Designing a minibinder against an RnlA/LsoA toxin domain protein

The target is a bacterial toxin RNase RnlA/LsoA DBD domain-containing protein from Candidatus Woesebacteria.

Target sequence: MAIHLGRKPWWNYLGDDLKEHLRLSSYLADKSTEWSKTFHDYSFIVFPAAKAYEGFLKKLFFDMGFITREEYFGKHFRIGKALNPDLEEKYREDGWVFAKMQEYCGRDLPERLWETWKKSRNRLFHWFPDEQNKVSHPEAVERLLMIVVAIDEVFGACKLDLKKRVQKNH

Starting binder sequence: MSFMSDKDREYMMKALKLLLDAARKGEMDDAEARQKLKRKMKPAAKGNPELQKAVNELLDAMQRFADDADDD

A model of the two together, with the target as the first chain:
Amino acid sequence: MAIHLGRKPWWNYLGDDLKEHLRLSSYLADKSTEWSKTFHDYSFIVFPAAKAYEGFLKKLFFDMGFITREEYFGKHFRIGKALNPDLEEKYREDGWVFAKMQEYCGRDLPERLWETWKKSRNRLFHWFPDEQNKVSHPEAVERLLMIVVAIDEVFGACKLDLKKRVQKNH
Amino acid sequence: MSFMSDKDREYMMKALKLLLDAARKGEMDDAEARQKLKRKMKPAAKGNPELQKAVNELLDAMQRFADDADDD
């Protein structure tokens, strides 16, 4: 299966580091079919794409004005809190962006972005020395595609002036 | 990355197995263990800079991902 990343209208929104992460995941997804009998866990396909997705979301929230420069460049901002629709209200600080995303992207898209985050990032970090956290090749490819589709949906559904602002900020 | 020799493919497979093993043992949370792994993998790709770059990008992605994994 081939993902035509360079043909995506959003491809040039990604910085070079994020592009290379997605390319690596796509390459490993394609080539791992030649290696499938050797691996029991294909989570390595998802890791670079999940990191690219994290970087994309953070950049998006900054460019939409939902997080500050200190949050964007700092090490304390957490997508897992900022985008979580189930975050307790007492913890919903200015960096909680779920409702803001609904305003600009429609009510349903931020939930799909959150689901993609959970499947691509949270579940991969709870690895233990047991086999319950192994990811099959089809599952890894599915998670890679979820990330690509999530980015497609942002650019298809959100009221984005970001393309104009990014072009102005050479 | 459009073409890999059999030798380059074998190196990538060994690198991926080492990375997965380290991740399952929790060694990606230890900066010293990550550096040892990076040094161990570096010499085998000396003749293929694109392969070395791909392995380094994977290590960096896994390291940063592990560093950011704690949801606390």
């Amino acid at each position: 299966m081939a993902i035509h990343l360079g043909r995506k209208p959003w491809w040039n929104y990604l910085g070079d580091d994020l592009k290379e992460h997605l390319r690596l995941s796509s390459y490993l997804a394609d080539k791992s079919t030649e290696w499938s009998k050797t691996f029991h866990d294909y989570s390595f396909i998802v890791f670079p794409a999940a990191k690219a997705y994290e970087g994309f979301l953070k950049k998006l929230f900054f460019d939409m004005g939902f997080i500050t420069r200190e949050e964007y460049f700092g090490k304390h901002f957490r997508i897992g809190k900022a985008l979580n629709p189930d975050l307790e209200e007492k913890y919903r600080e200015d960096g909680w962006v779920f409702a803001k995303m609904q305003e600009y992207c429609g009510r349903d898209l931020p939930e799909r972005l959150w689901e993609t985050w959970k499947k691509s990032r949270n579940r991969l970090f709870h690895w233990f020395p047991d086999e319950q956290n192994k990811v099959s090749h089809p599952e890894a490819v599915e998670r890679l595609l979820m990330i690509v589709v999530a980015i497609d949906e942002v650019f298809g559904a959100c009221k984005l002036d970001l393309k104009k602002r990014v072009q102005k900020n050479h | 990355m459009s073409f890999m020799s059999d030798k380059d493919r074998e190196y990538m497979m060994k690198a991926l197995k080492l990375l997965l093993d380290a991740a399952r043992k929790g060694e990606m949370d230890d900066a010293e263990a990550r550096q040892k792994l990076k040094r161990k993998m570096k010499p085998a790709a000396k003749g293929n800079p694109e392969l070395q770059k791909a392995v380094n990008e994977l290590l960096d992605a896994m390291q940063r991902f592990a560093d950011d994994a704690d949801d606390d």

All structures and effects on binding described here are computed rather than measured, and they may be mistaken.

What happens when K53R and F65L are introduced together in the binder's third helix? Predicted binding is essentially unchanged. Lys53 only grazes the target's Glu20, while Phe65 lies against the target's Phe47, Ala50, Arg121, Leu124 and Phe125. The variant cannot be placed reliably on the target, so the contacts of the longer arginine and smaller leucine are unknown. The starting design remains the best design so far.

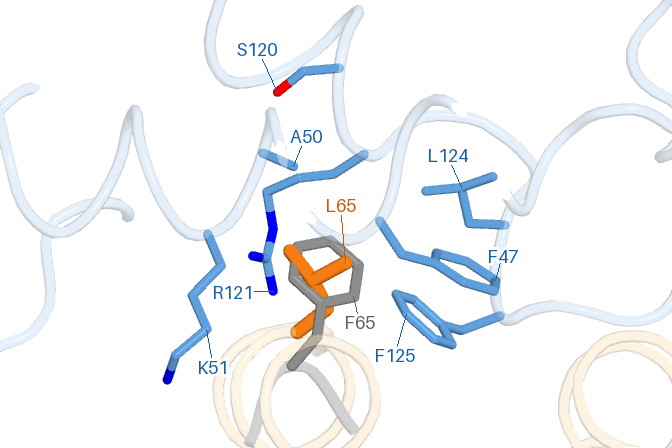
F65L near the target's Phe47, Ala50, Arg121 and Phe125, with the old side chain in gray, the new one in orange and target residues in blue. The close-ups each come from a single predicted structure, whose polar contacts are dashed; the text follows the consensus of the predictions, so the two can differ.

How does the binder respond to A54L? This mutation is predicted to diminish binding. Ala54, in the third helix, rests on the target's Leu24. There is no trustworthy model of the new complex, but leucine may be too bulky for a spot where a methyl group already reaches the target.

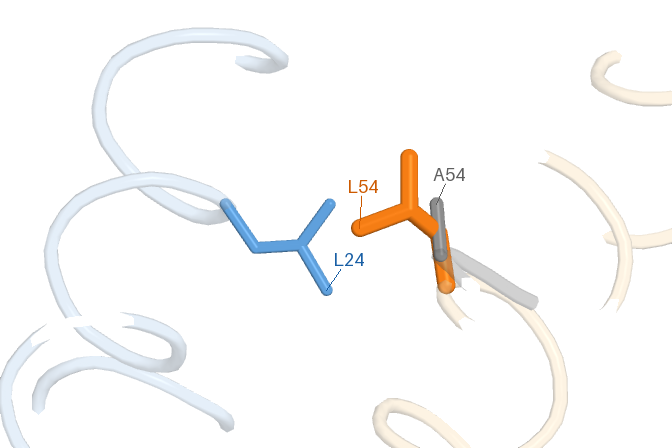
A54L beside the target's Leu24, overlaid on the earlier design's pose.

What about M12L with L16M, in the first helix? The variant is predicted to bind worse. The binder's Met12 touches the target's Trp35, and Leu16 sits against the target's Phe39 and Phe44. Both positions stay hydrophobic, so side-chain shape may matter among these rings, although the variant's placement is uncertain and neither mutation can be blamed alone.

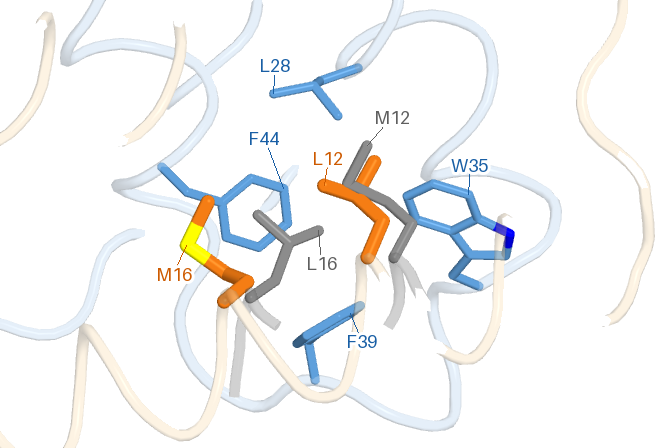
M12L and L16M with the target's Leu28, Trp35, Phe39 and Phe44, overlaid on the earlier design's pose.

What is the effect of D29I and A66L? Together they are predicted to be damaging. Asp29 lies in a binder loop with no lasting target contact, and Ala66 in the third helix just brushes the target's Phe125. Both mutations add hydrophobic bulk, but no dependable binding arrangement emerges to show why they fare this way.

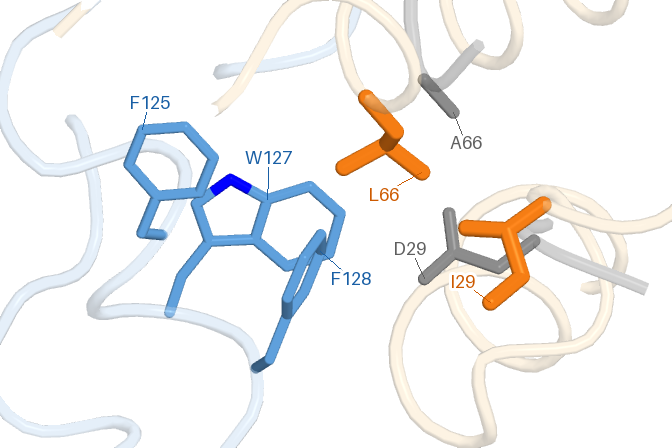
D29I and A66L, with the target's Phe125, Trp127 and Phe128.

How does A66V fare alone? It is predicted to diminish binding. Where valine sits relative to the target's Phe125 is unresolved. Both larger residues tried here appear in poorer variants, which suggests limited room, and valine is also less suited to a helix than alanine.

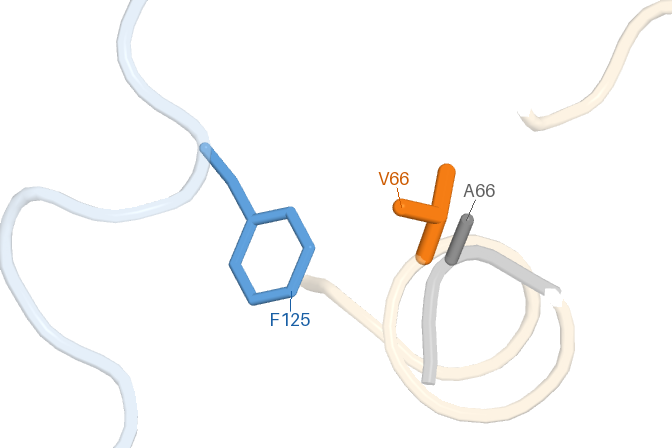
A66V next to the target's Phe125.

What does R9S do in the first helix? The mutation is predicted to be tolerated, with no clear gain. Arg9 lies against the target's Trp35, whereas the short serine only skims the target's Tyr27, Lys31 and Trp35. The binder's Met12 picks up the target's Leu28, while the binder's Leu58 loses the target's Leu24. These shifts may roughly cancel, and Arg9 stays.

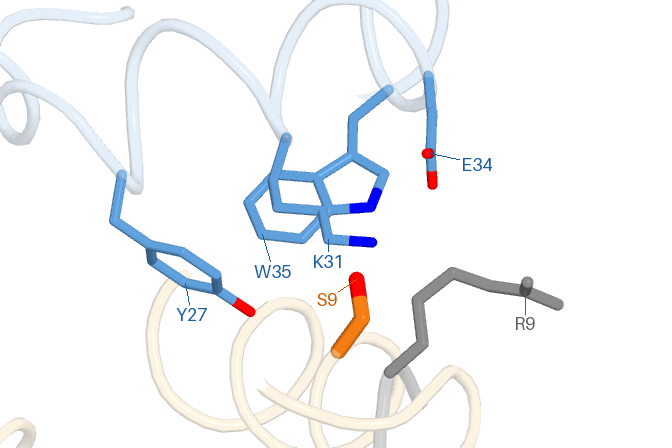
R9S with the target's Tyr27, Lys31, Glu34 and Trp35.

What follows from M12N? The variant is predicted to bind worse, and its position on the target is unclear. Methionine offers the target's Trp35 a flexible, nonpolar surface, which the shorter, polar asparagine probably cannot match. The earlier variant with leucine here also fared worse, though it carried a second mutation.

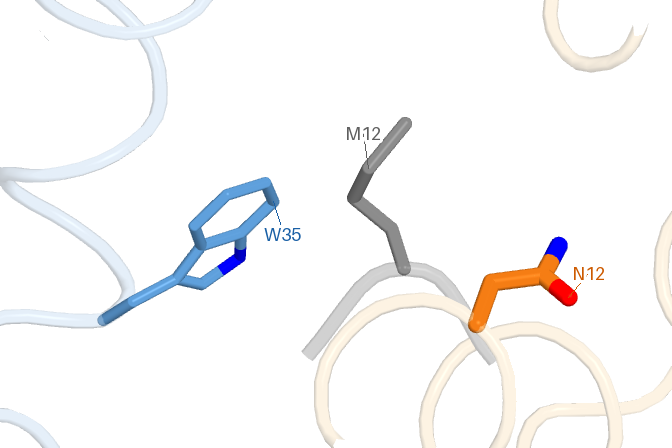
M12N beside the target's Trp35, overlaid on the earlier design's pose.

How does D68N affect the end of the third helix? It is predicted to be damaging. The binder's Asp68 is near the target's like-charged Glu54, but it also touches the target's positive Arg121. No reliable model shows the asparagine's contacts. Neutralizing this position may sacrifice more attraction to the arginine than it relieves repulsion from the glutamate.

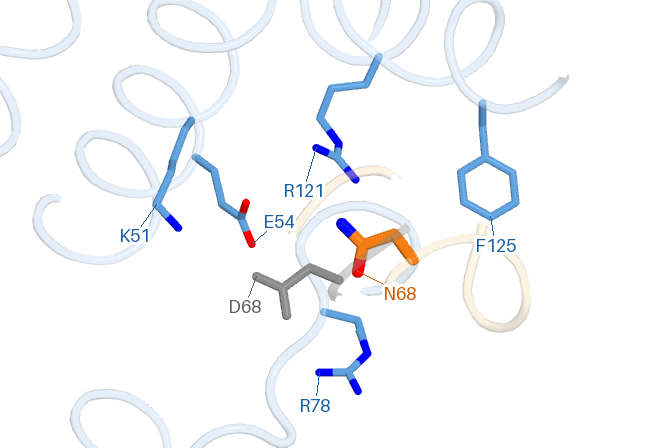
D68N among the target's Lys51, Glu54, Arg78, Arg121 and Phe125.

What comes of pairing R24S with M62Y? The pair is predicted to diminish binding. Arg24 in the first helix forms a salt bridge with Asp41 in a target loop, and Met62 in the third helix meets the target's Phe47. Serine cannot make that salt bridge, and tyrosine may crowd the ring. Either could matter, and the modelled complex is too uncertain to say.

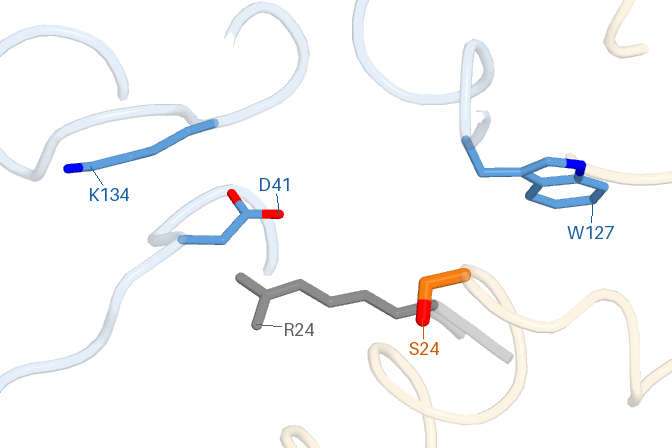
R24S with the target's Asp41, Trp127 and Lys134.

What does R9A do? This variant is predicted to bind worse, with no well-defined docking position. Alanine removes most of the side chain that lies on the target's Trp35, yet serine was tolerated, so lost size is not a sufficient explanation. Polarity may help here, but the contacts do not settle it.

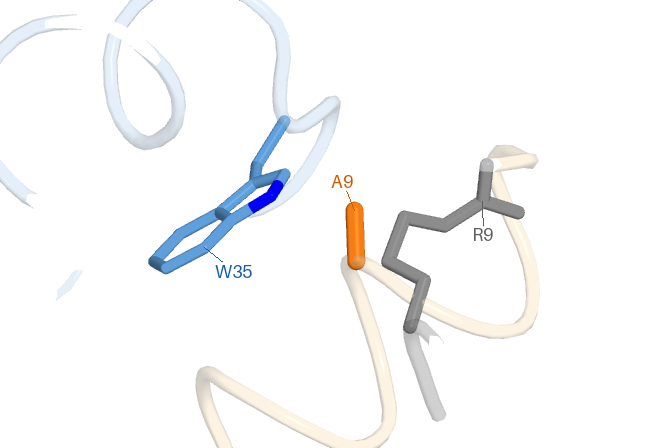
R9A near the target's Trp35.

How do L16M and D71E behave together? They are predicted to be damaging. Leu16 contacts the target's Phe39 and Phe44, while Asp71, near the binder's C-terminus, lightly touches the target's Arg78, Gly80 and Lys81. The new contacts cannot be read with confidence. Both variants carrying L16M fare worse, hinting that leucine fits better, though the mutation is never tested alone.

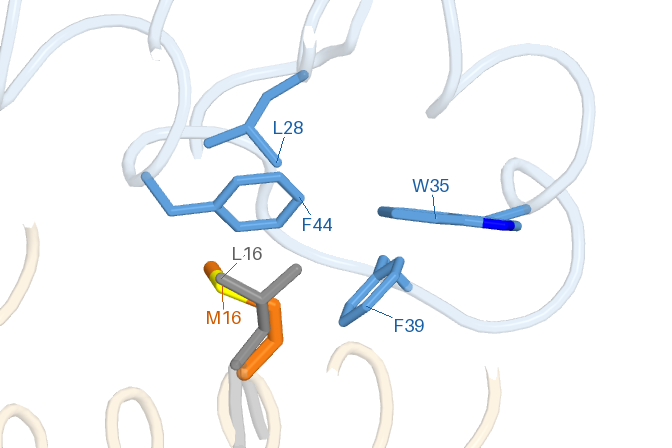
L16M with the target's Leu28, Trp35, Phe39 and Phe44, overlaid on the earlier design's pose.

What is the result of M62I? It is predicted to diminish binding. Isoleucine is hydrophobic like methionine, but it branches right beside the backbone, which may hinder its approach to the target's Phe47 or sit less comfortably in the helix. No reliable structure is available to check either idea.

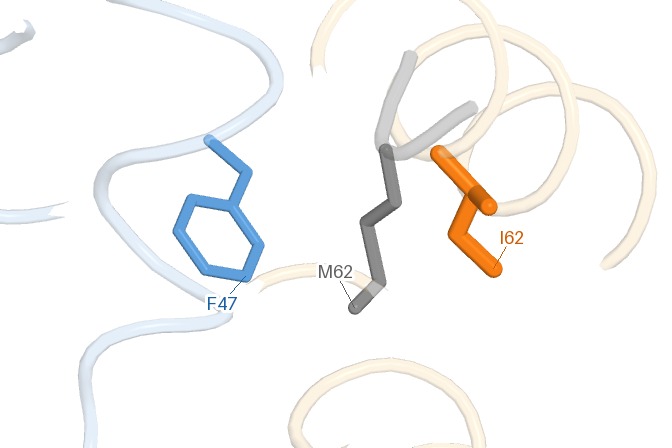
M62I beside the target's Phe47, overlaid on the earlier design's pose.

What about E57W and L58S, neighbors in the third helix? The variant is predicted to bind worse and has no convincing placement. The binder's Glu57 lies close to the target's Glu20, and Leu58 covers the target's Leu24 and Pro48. Tryptophan removes a like-charge pairing, but its bulk, or the loss of hydrophobic surface at position 58, may outweigh that relief.

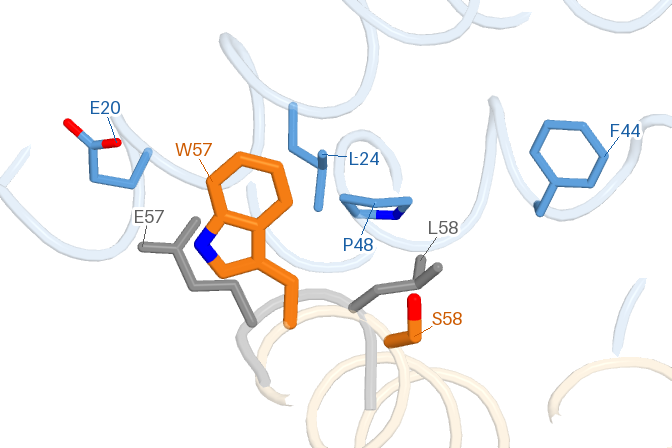
E57W and L58S with the target's Glu20, Leu24, Phe44 and Pro48, overlaid on the earlier design's pose.

How does E57M fare by itself? It is predicted to boost binding greatly. Where glutamate faced a like charge, methionine settles against the target's Glu20, His21 and Leu24. The binder's Lys53 now forms a salt bridge with Glu20, and its Leu58 reaches the target's Phe44. Some contacts go, including those of the binder's Arg9 and Met12 with the target's Trp35. Replacing repulsion with a flexible, nonpolar side chain probably explains the gain. This variant becomes the best design so far.

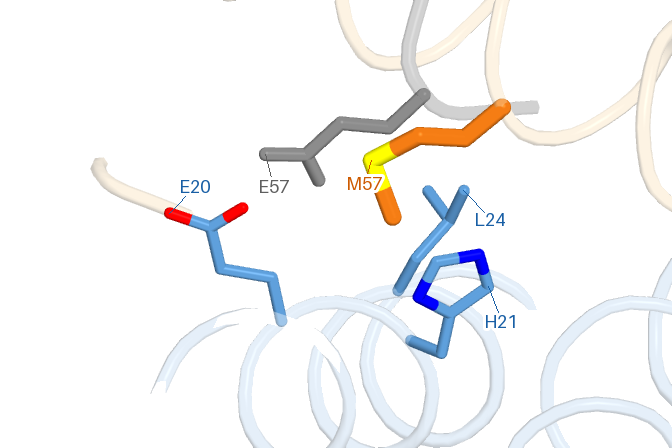
E57M with the target's Glu20, His21 and Leu24.

What happens when M13K and F65L are added to that design? The combination is predicted to be advantageous. In the first helix, Lys13 keeps methionine's contacts with the target's Trp35 and Phe39, plausibly through its long carbon chain, but lets go of Thr38. Leu65 retains the target's Ala50, Lys51 and Phe125, and trades Trp117 for Phe47 and Arg121. The binder's Arg9 and Met12 return to Trp35 and its Ala23 meets Phe125, although its Asp72 loses a salt bridge to Arg121. Credit cannot be divided, especially as F65L was earlier part of a neutral pair. Both mutations are carried forward.

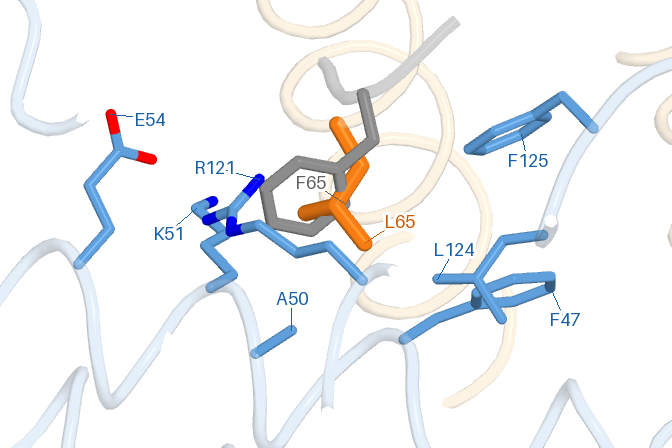
F65L with the target's Phe47, Ala50, Lys51, Arg121 and Phe125.

What does L16Y do to the best design so far? It is predicted to diminish binding sharply. Leu16 nestles among the target's Trp35, Phe39 and Phe44. Tyrosine keeps both phenylalanines and makes hydrogen bonds to the target's Asp41 and the backbone of Phe44, but it loses Trp35 and the binder shifts. The binder's Lys13 also leaves Trp35, and its Leu20 leaves Asp41 and Phe44. The new hydrogen bonds apparently cannot repay the disturbed packing, so Leu16 stays.

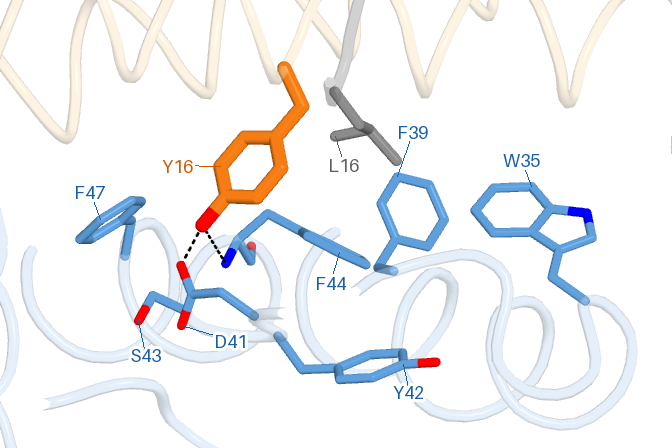
L16Y with the target's Trp35, Phe39, Asp41 and Phe44.

What is the effect of M62L? The variant is predicted to bind better. Methionine touches the target's Phe47, while leucine touches both Phe47 and Phe125. Nearby, the binder's Arg64 gains contact with the target's Lys51, and its Ala69 with Phe125. Leucine branches farther from the backbone than isoleucine and is smaller than tyrosine, which may let it fit between these rings, though those residues were tried in the starting design. M62L joins the best design so far.

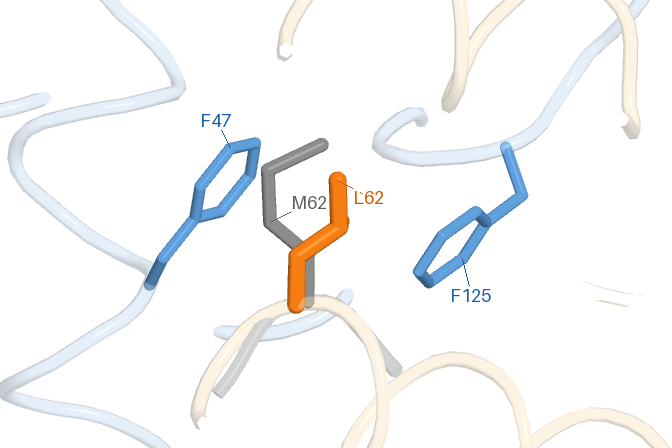
M62L with the target's Phe47 and Phe125.

How do M4L and R9E change things? They are predicted to be tolerated, leaving binding about level. In the binder's N-terminal loop, Leu4 touches the target's Tyr27 where Met4 touched Trp35. Glu9 stays against Trp35, adds a hydrogen bond to it and forms a salt bridge with the target's Lys31, but also approaches the target's like-charged Glu34. Meanwhile, the binder's Met12 loses Trp35. Gains and losses seem to balance, and neither mutation is kept.

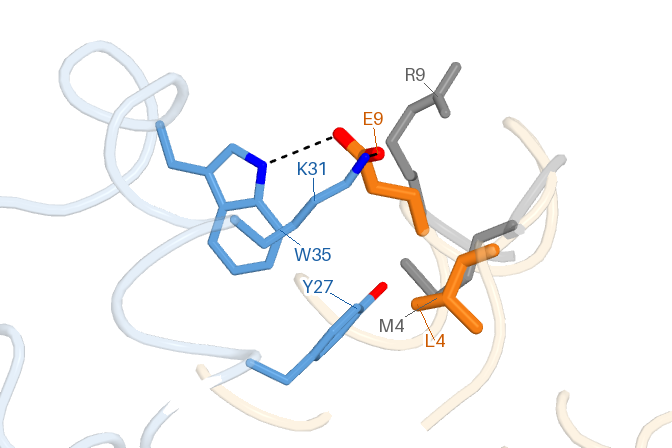
M4L and R9E with the target's Tyr27, Lys31 and Trp35.

The best design overall carries M13K, E57M, M62L and F65L. It is predicted to bind far better than the starting design, and its interface is modelled with confidence.

Final binder sequence: MSFMSDKDREYMKKALKLLLDAARKGEMDDAEARQKLKRKMKPAAKGNPELQKAVNMLLDALQRLADDADDD

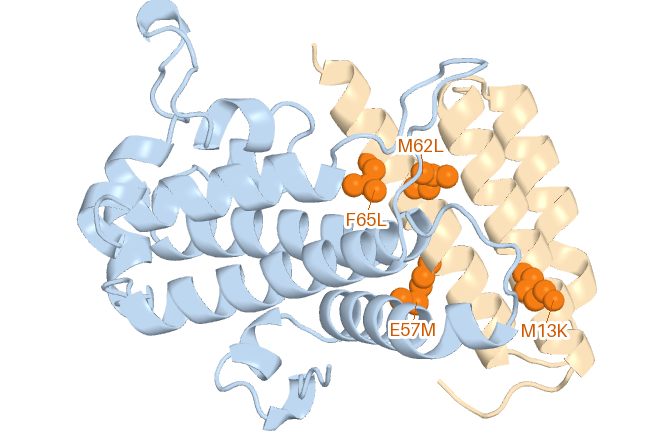
The whole final complex, with the target in pale blue, the binder in pale orange and side chains that differ from the start as orange spheres.

The predictions favor a binder that covers the target's hydrophobic patches with medium-sized side chains from two helices. On the third helix, they favor methionine at 57, against the target's Glu20, His21 and Leu24, and leucine at 58, against Leu24, Leu28 and Pro48. Leucines at 62 and 65 span the target's Phe47 and Phe125, though the benefit is isolated only for 62. Alanine is favored at 54 and 66.

On the first helix, the predictions favor Leu16 among the target's Trp35, Phe39 and Phe44, flanked by the binder's Met12, Lys13 and Leu20. Position 9 accepts several polar residues. Complementary charges complete the modelled interface: the binder's Arg24 pairs with the target's Asp41, Arg64 with Glu54, Asp68 with Arg121, and Asp71 with Arg78.

The predictions argue against a negative charge at binder position 57, tyrosine at 16, isoleucine at 62, asparagine at 12 or 68, alanine at 9, and extra bulk at 54 or 66. They favor side chains that match the available space over larger ones, even when the larger residue brings new hydrogen bonds.